# Side-chain preferences of a minibinder against a Lactobacillaceae minor capsid protein

The target was a minor capsid protein from Lactobacillaceae, possibly a single domain of it. Its binding site combined an exposed β-strand edge with a largely hydrophobic face formed by neighbouring helices. The binder was a 94-residue miniprotein that met this site mainly through four strands and a C-terminal helix.

Target sequence: MTNKVDLSPLVTRLNNLNVLTNRLADVIVRDSDQYVPFLNGYLAGHVSRIKTGTGVTIVWTEPYAAYMYGGKVMVKAPDTMGQRRGYRKVVTNRPLNYNHTKHALAQKGWVDKAYLVNGHNWAALVAHGLGAT

Starting binder: SDDDKGKNIISFDLIIRKYTDEDGNISLYVFLNFKMHDPETGETSFALPPMVYDPETDEWIIDESIDPEDFLDEDGNLIPVEGYEDVTVADLLN

This is the structural model for those sequences.
């Protein structure tokens, strides 16, 4: 095989990928925080990072996190009204209202918003980290 | 996955690919791929332009000329692309 570029000098930098994934996960949580709905702080304060083989999974762990992320009011499905167990909820077209006292920018889709604002900064953080060691 | 439905999960991966052009020149890329579970629409992905190593400057440069959507399937996983192969750090040492 003909190889015109010697890649050996950068291999040590690539061994730092675990450090970079942890660092990036922290930055994503930080950049998202201002958009996370905040009434008593349980949602914003309960976030987990789960290491994967090549990356990180970030979870806001409150049971209602997905509901708040979707941003729409949910109601009981009509065919399950009055059931004590096993009822279902359906999404409506009505938006949720978020409290803005603590997080002025609280909104649905807080990580999507953080990505739109900061995605290039996240890429730059990784590129810098690969070069800094 | 079905276990993640109704959960607010974002994940990302850093994946190394070696690109060999038609002249045999080798470039090294790092792909940053995000997956997000959207409760309304299902799972979505965000892909950023990958970073390429520039041996002349010893820097990693964001390659804005690459459309990262060309590297993803409908589930947001990186797919095989002609000229690119997945490598590990161990592969690069050999």
């Amino acid at each position: 095989m003909t190889n015109k570029v010697d890649l050996s000098p950068l291999v040590t930098r690539l061994n730092n990928l675990n450090v970079l994934t942890n660092r990036l996960a922290d930055v994503i949580v930080r950049d998202s925080d201002q958009y996370v709905p905040f009434l008593n702080g349980y949602l914003a304060g309960h976030v987990s990072r789960i290491k994967t083989g090549t990356g990180v999974t970030i979870v806001w762990t409150e049971p209602y996190a997905a509901y708040m992320y979707g941003g729409k009011v949910m109601v009981k499905a009509p065919d399950t009204m009055g059931q004590r167990r096993g009822y279902r909820k359906v999404v409506t077209n009505r938006p949720l209202n978020y409290n803005h006292t603590k997080h002025a920018l609280a909104q649905k889709g807080w990580v999507d918003k953080a990505y739109l604002v900061n995605g290039h900064n996240w890429a730059a953080l990784v590129a810098h980290g690969l070069g800094a060691t | 996955s079905d276990d993640d439905k109704g959960k607010n999960i974002i994940s990302f991966d850093l994946i190394i690919r070696k690109y060999t052009d038609e002249d045999g020149n080798i470039s090294l890329y790092v792909f940053l791929n995000f997956k997000m579970h959207d409760p309304e629409t299902g799972e979505t992905s965000f892909a950023l332009p990958p970073m390429v190593y520039d041996p002349e400057t010893d820097e990693w440069i964001i390659d804005e000329s690459i459309d990262p959507e060309d590297f993803l399937d409908e589930d947001g996983n990186l797919i095989p692309v002609e000229g690119y192969e997945d490598v590990t750090v161990a592969d690069l040492l050999n």

All structures and binding effects reported here were predicted by computation, and none was measured. Each variant was made from the best design so far, the template, and compared with it.

## The paired strands

In the starting design, the binder's first strand paired with the target's strand edge, with backbone hydrogen bonds from binder I10, F12 and L14 to target I58, V56 and T54, respectively.

G6M/I9Y/K18Y left predicted binding essentially unchanged. Binder Y9 lay across target T57 and V59, where isoleucine had only grazed I58, and binder Y18 reached target V5. The loop residue at position 6 made no lasting contact as either glycine or methionine. The gains may have been offset by losses nearby, including that of binder L14 against target V126. The starting design remained the template.

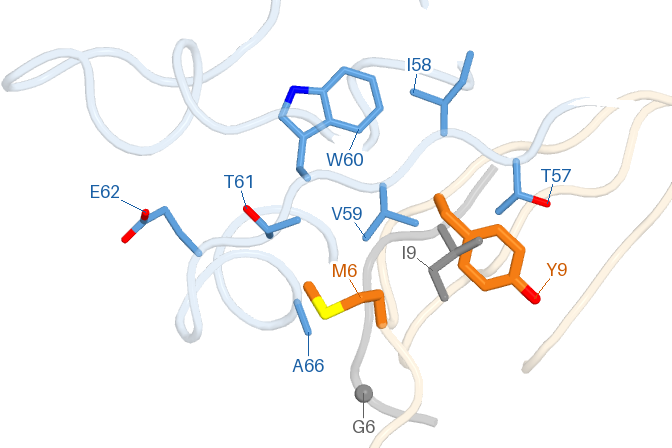
Close-up of I9Y and G6M near target T57, V59 and A66, with old side chains in gray, new ones in orange and target residues in blue. In every panel, a dashed line is a polar contact in that particular model; some don't hold up in repeat predictions, and the text doesn't count them.

L14T/Y53F ranked about level with the template and was not kept. Binder T14 preserved the backbone pairing with target T54 and added hydrogen bonds to that residue, while exchanging leucine's contact with target V126 for one with L17. Binder F53 rested against target L10, as tyrosine had. The new hydrogen bonds may have compensated for the smaller hydrophobic side chain.

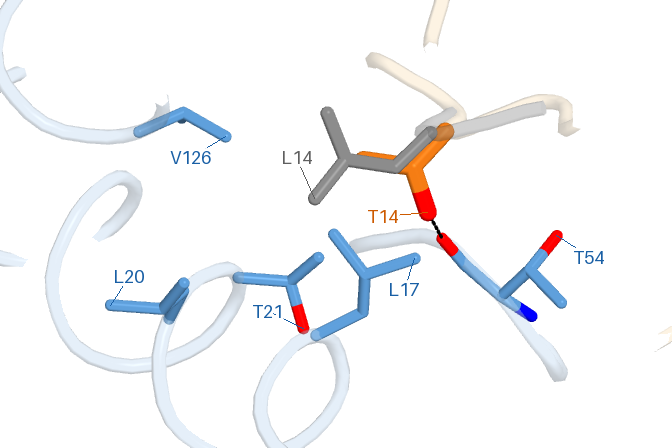
Close-up of L14T with target L17, L20, T21, T54 and V126.

## The face around target Y115 and A127

M51V was predicted to boost binding and became the template. Methionine had touched target V126 and A127, whereas valine touched only A127. Binder L32 now reached target V126 and binder F46 reached W122, although some other contacts were lost, including a salt bridge from binder E40 to target K72. A short, β-branched residue suits a strand, and here it probably let the sheet settle more comfortably against the target helix.

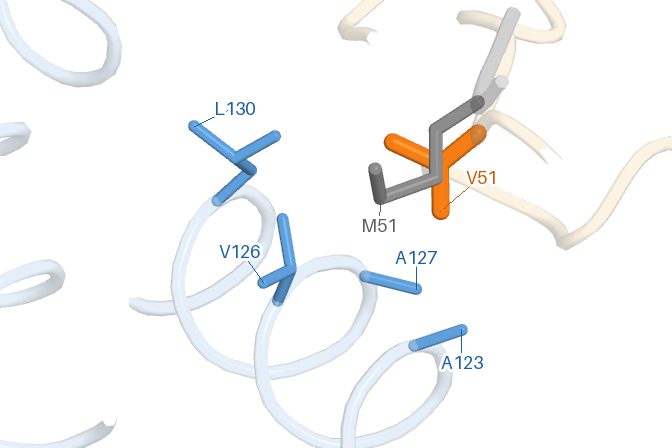
Close-up of M51V with target A123, V126, A127 and L130.

F46K was predicted to be harmless, but brought no gain and was set aside. Binder F46 had contacted target V111, Y115 and W122. Lysine retained the Y115 contact and formed a salt bridge with target D112, so a charge pair appeared able to replace part of the hydrophobic contact at this position.

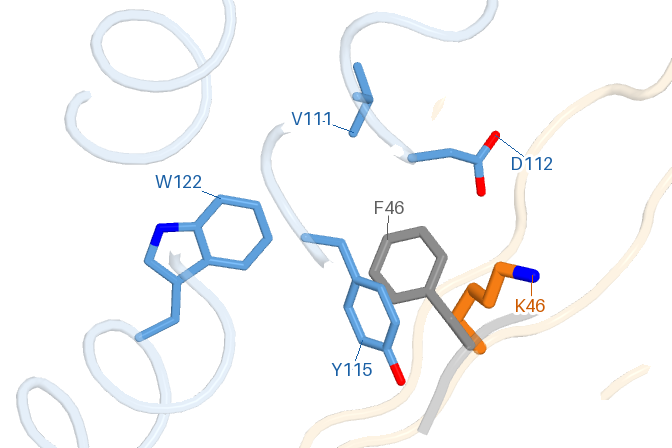
Close-up of F46K with target V111, D112, Y115 and W122.

With W60F/I61V, predicted binding was again unchanged, and the template stayed as it was. Binder F60 kept tryptophan's contacts with target A127 and L130 and touched L10 in place of L14. Position 61 only brushed target A127 with either side chain. The smaller ring seemed sufficient for this hydrophobic patch.

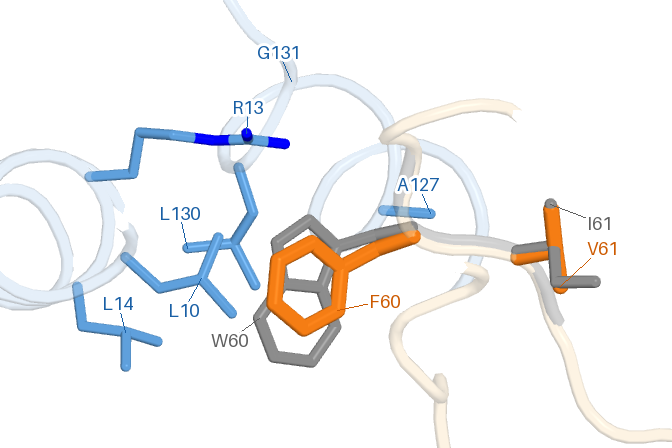
Close-up of W60F and I61V with target L10, L14, A127 and L130.

I62F ranked lower and was discarded. Phenylalanine contacted the same target residues as isoleucine, H120, A123 and A124, but binder F46 lost its contacts with target Y115 and W122. The ring may have been too bulky for this flat stretch of helix and shifted the neighbouring strands.

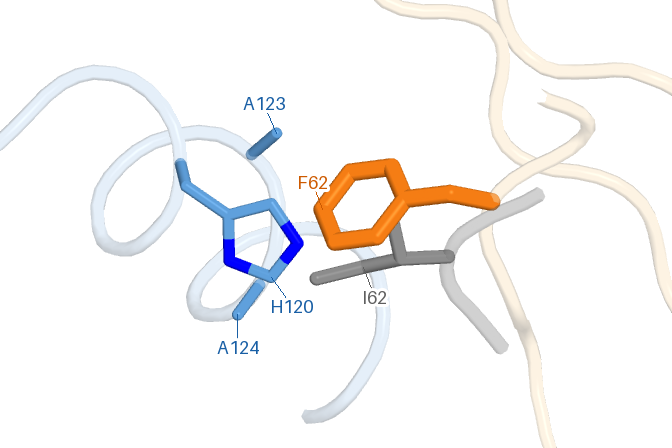
Close-up of I62F with target H120, A123 and A124.

V51Y was predicted to diminish binding sharply, so valine was retained. Binder Y51 kept the contact with target A127, added one with A123 and hydrogen-bonded to the backbone of A123. However, binder F34 lost target I28, F46 lost W122, and A47 lost a backbone hydrogen bond to Y115. Together with the methionine result, this suggested that space at position 51 was limited and that a large side chain disturbed the wider fit, even while making more contacts of its own.

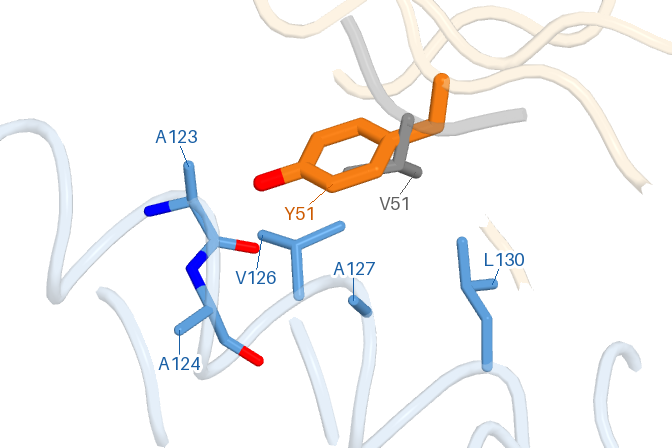
Close-up of V51Y with target A123, A124, V126, A127 and L130.

W60F/L93E ranked higher, and both mutations entered the template. Binder F60 again contacted target L10, A127 and L130, binder E93 touched target V11 as leucine had, and binder L32 gained target A123. The earlier neutral result with W60F pointed toward L93E or the combination, but neither mutation was tested alone. Glutamate may suit a partly exposed helix end, although the contacts did not explain the gain.

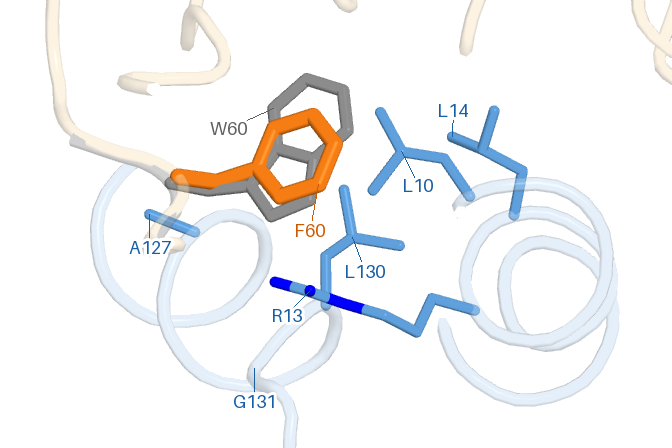
Close-up of W60F with target L10, L14, A127 and L130.

## The pocket at target Y69 and the central sheet

Predicted binding was improved by N8L/P39A/P49Y, which became the template. Binder L8 kept asparagine's backbone pairing with target W60 and its contacts with A65, Y69 and W110, and also leaned against W60 itself. A nonpolar side chain plausibly suited these aromatic surroundings better than an amide.

The two binder prolines had made only glancing contacts. In their place, A39 touched target Y69 and formed a backbone hydrogen bond to D112, a bond that proline cannot donate. Binder Y49 lay along target Y115, G119, H120 and A123, with hydrogen bonds to Y115 and the backbone of H120. Any of the three mutations could have contributed.

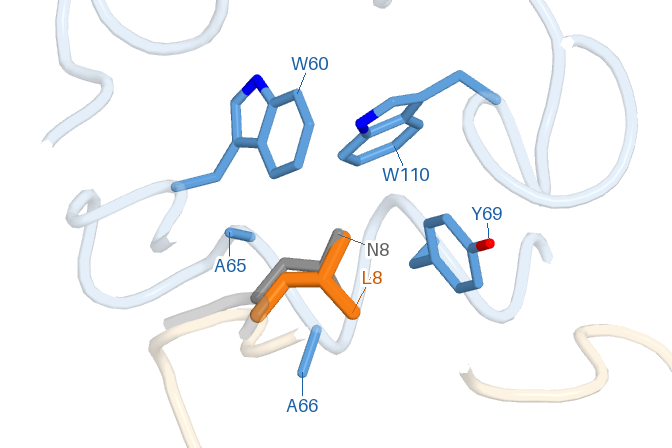
Close-up of N8L with target W60, A65, A66, Y69 and W110.

L32K ranked far lower and was dropped. Binder L32 had sat against target L24 and A123, and lysine kept only L24. The first strand was also affected, with binder I10 losing its side-chain contact with target I58. The likely cost was burying a charge in the hydrophobic centre without an acidic partner, which lysine at position 46 had found.

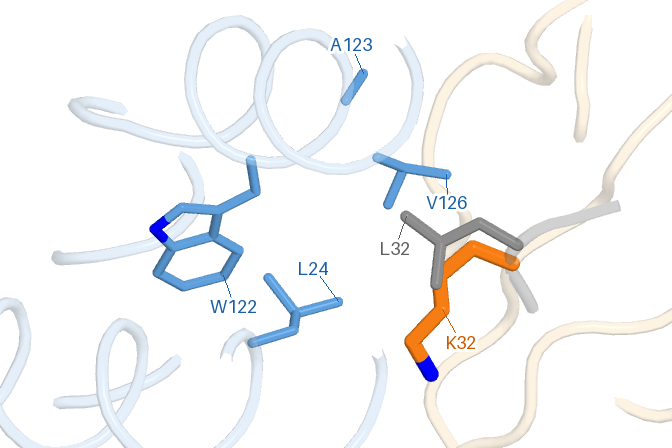
Close-up of L32K with target L24, W122, A123 and V126.

Y53F alone made no appreciable difference to predicted binding, and tyrosine stayed. Binder F53 kept the contact with target L10 and added V5. The hydroxyl had formed no hydrogen bond to the target, which probably explained why it was dispensable.

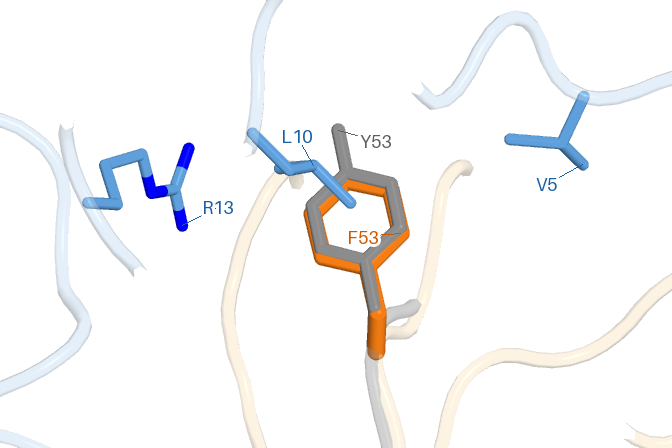
Close-up of Y53F with target V5, L10 and R13.

## The first strand and the flanking loops

S11L/K18V was predicted to be harmful and was not adopted. Binder L11 touched target T57, as serine had, while V18 all but lost the contact that lysine's long chain had made with target L7. Binder F34 also lost target Y115, and F60 lost L10. Weaker contact with the target's N-terminal segment was one possible cause, but the two mutations were not separated.

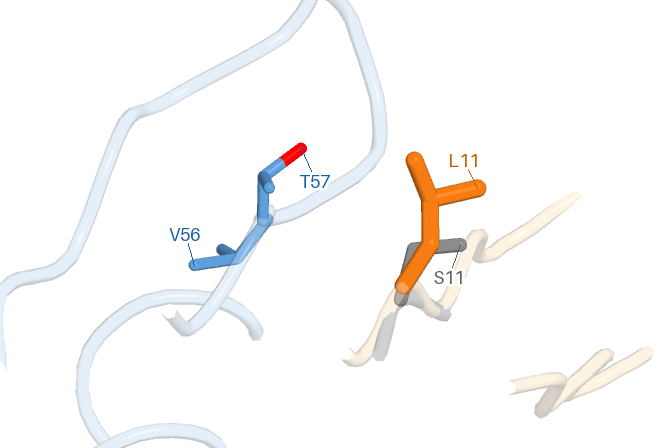
Close-up of S11L with target V56 and T57.

K7L/D13N/Y49I ranked about the same as the template, which was retained. Binder L7 contacted target V59 and T61 just as lysine had. Binder N13 kept the hydrogen bond to target T54 and added one to the backbone of G55. Binder I49 still touched target Y115 and A123 but lacked tyrosine's hydrogen bonds. Those bonds were therefore probably not essential, unless the other mutations made up for them.

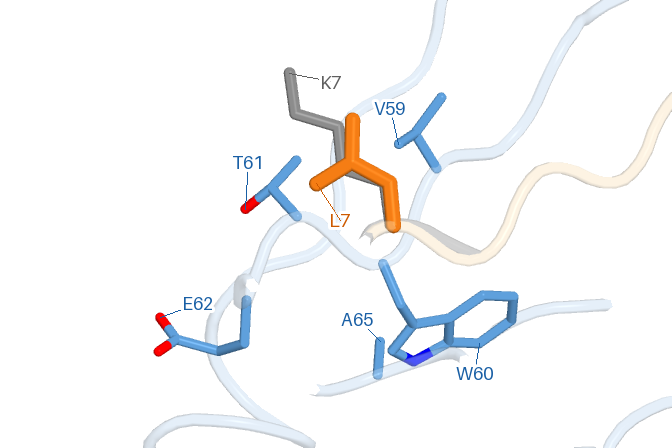
Close-up of K7L with target V59, W60, T61, E62 and A65.

G6N/I26V had no clear effect on predicted binding and was not carried forward. Binder G6 had by this stage formed backbone hydrogen bonds with target A65 and A66, whereas asparagine made no lasting contact. Binder L8 lost its backbone pairing with target W60, but I9 gained contacts with W60 and Y69, suggesting that this end of the strand could rearrange at little cost. Binder V26 kept target L7 and added V5.

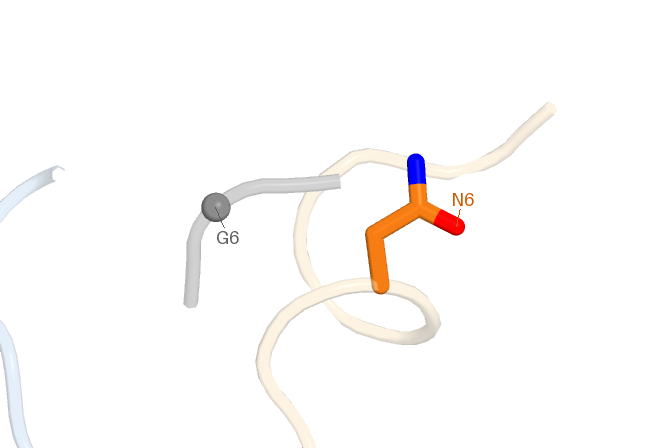
Close-up of G6N, with the old binder laid onto the new pose and no target residue near enough to be drawn.

Predicted binding was reduced by I15M/A39I, so the template was unchanged. Binder A39 had touched target Y69 and hydrogen-bonded to D112, and isoleucine did neither. Binder M15 lost isoleucine's marginal contact with target T54. A branched side chain may have kept the loop from approaching the target, although I15M could also have contributed.

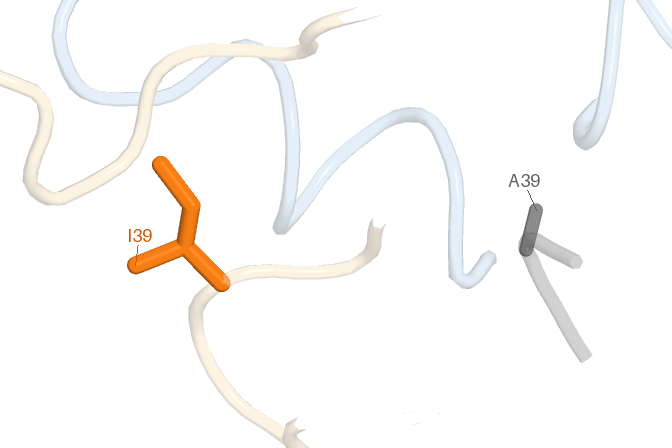
Close-up of A39I, with the old binder laid onto the new pose and no target residue near enough to be drawn.

## The hydrophobic core and its margins

D13S/I61Y/I62Q ranked lower and was rejected. Binder S13 lost the hydrogen bond to target T54 that both aspartate and asparagine had made, and Y61 remained peripheral to target A127. Binder Q62 hydrogen-bonded to the backbone of target H120, while binder Y49 lost its bond to that backbone. Of isoleucine's three nonpolar contacts, Q62 kept only target A123. Like I62F, this was consistent with a preference for a compact aliphatic residue at position 62, although D13S offered another explanation.

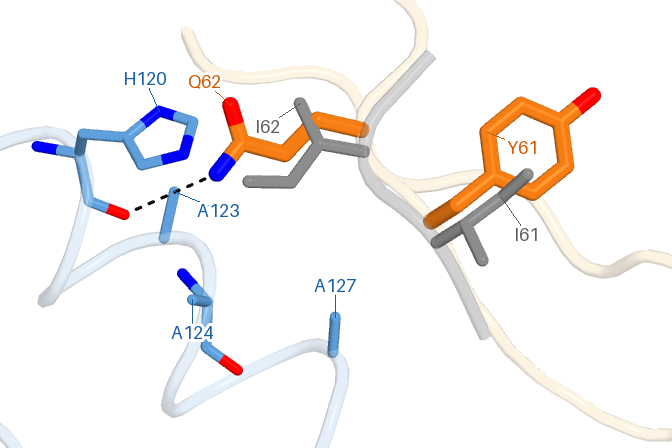
Close-up of I62Q and I61Y with target H120, A123, A124 and A127.

I10Y/F34V/F60L was predicted to diminish binding severely and was discarded. Binder F34 had contacted target Y115 and W122, and valine reached neither. Binder Y10 kept its backbone pairing and its contacts with target I58 and V111, and added I28. Binder L60 touched the same residues as phenylalanine. Loss of the ring at position 34 was a plausible cause, but crowding by Y10 or a poorer fit of L60 could not be excluded.

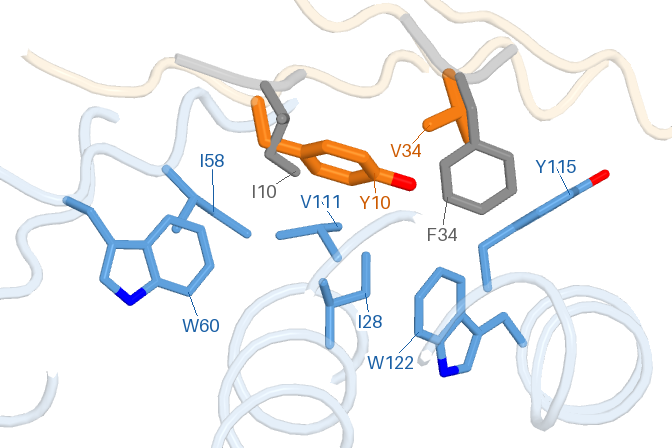
Close-up of I10Y and F34V with target I28, I58, W60, V111, Y115 and W122.

F12Y/I15S ranked below the template and was not kept. Binder F12 had occupied a pocket formed by target T21, L24, A25, I28 and V56. Tyrosine kept these contacts, added I58 and hydrogen-bonded to the backbone of T21 and A25, while binder I10 lost its side-chain contact with I58. The hydroxyl may have been costly to bury despite its bonds. Alternatively, replacing I15, which left no lasting target contact here or in I15M/A39I, may have weakened the binder's strand.

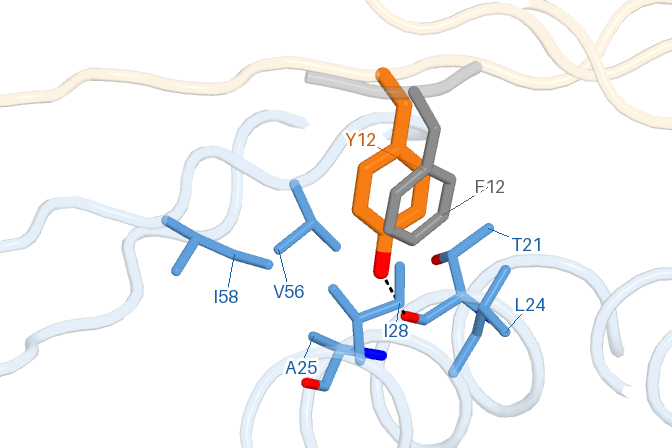
Close-up of F12Y with target T21, L24, A25, I28, V56 and I58.

## The interface as a whole

The best design carried N8L/P39A/P49Y/M51V/W60F/L93E. It ranked far higher than the starting design, and its interface was predicted with confidence.

Best binder: SDDDKGKLIISFDLIIRKYTDEDGNISLYVFLNFKMHDAETGETSFALYPVVYDPETDEFIIDESIDPEDFLDEDGNLIPVEGYEDVTVADLEN

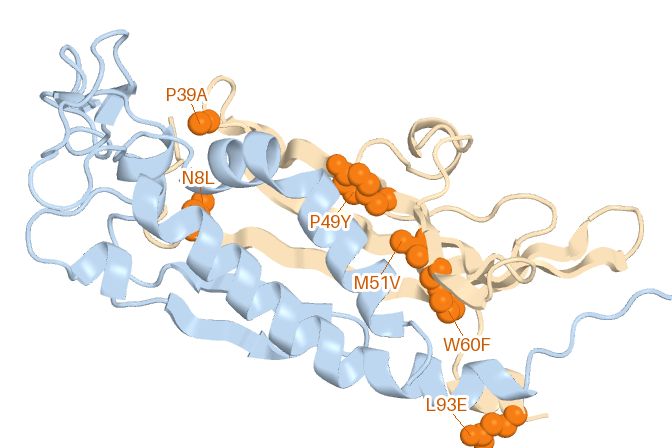
The whole final complex, with the target in pale blue, the binder in pale orange and the side chains that differ from the start as orange spheres.

The predictions favored a binder that paired with the target's strand edge through the backbone of positions 8, 10, 12 and 14 and covered the adjoining helices with closely fitting hydrophobic side chains. Single mutations gave the firmest evidence, supporting leucine over lysine at binder position 32, a small valine at 51 against target A127, and isoleucine over phenylalanine at 62.

Combined mutations gave more tentative support to leucine at binder position 8 among the target's aromatics, isoleucine at 10 and 15, and phenylalanine at 12 and 34. They also favored aspartate or asparagine at 13 for target T54, alanine at 39, tyrosine or isoleucine at 49, and an aromatic ring at 60, with phenylalanine accompanied by glutamate at 93. Binder position 46 tolerated lysine beside target D112, and position 53 accepted tyrosine or phenylalanine.

The changes to avoid, according to the predictions, were an unpaired charge in the hydrophobic centre, large rings against the target's alanine-rich helix at binder positions 51 and 62, and probably a bulkier residue at 39 or a smaller one at 34.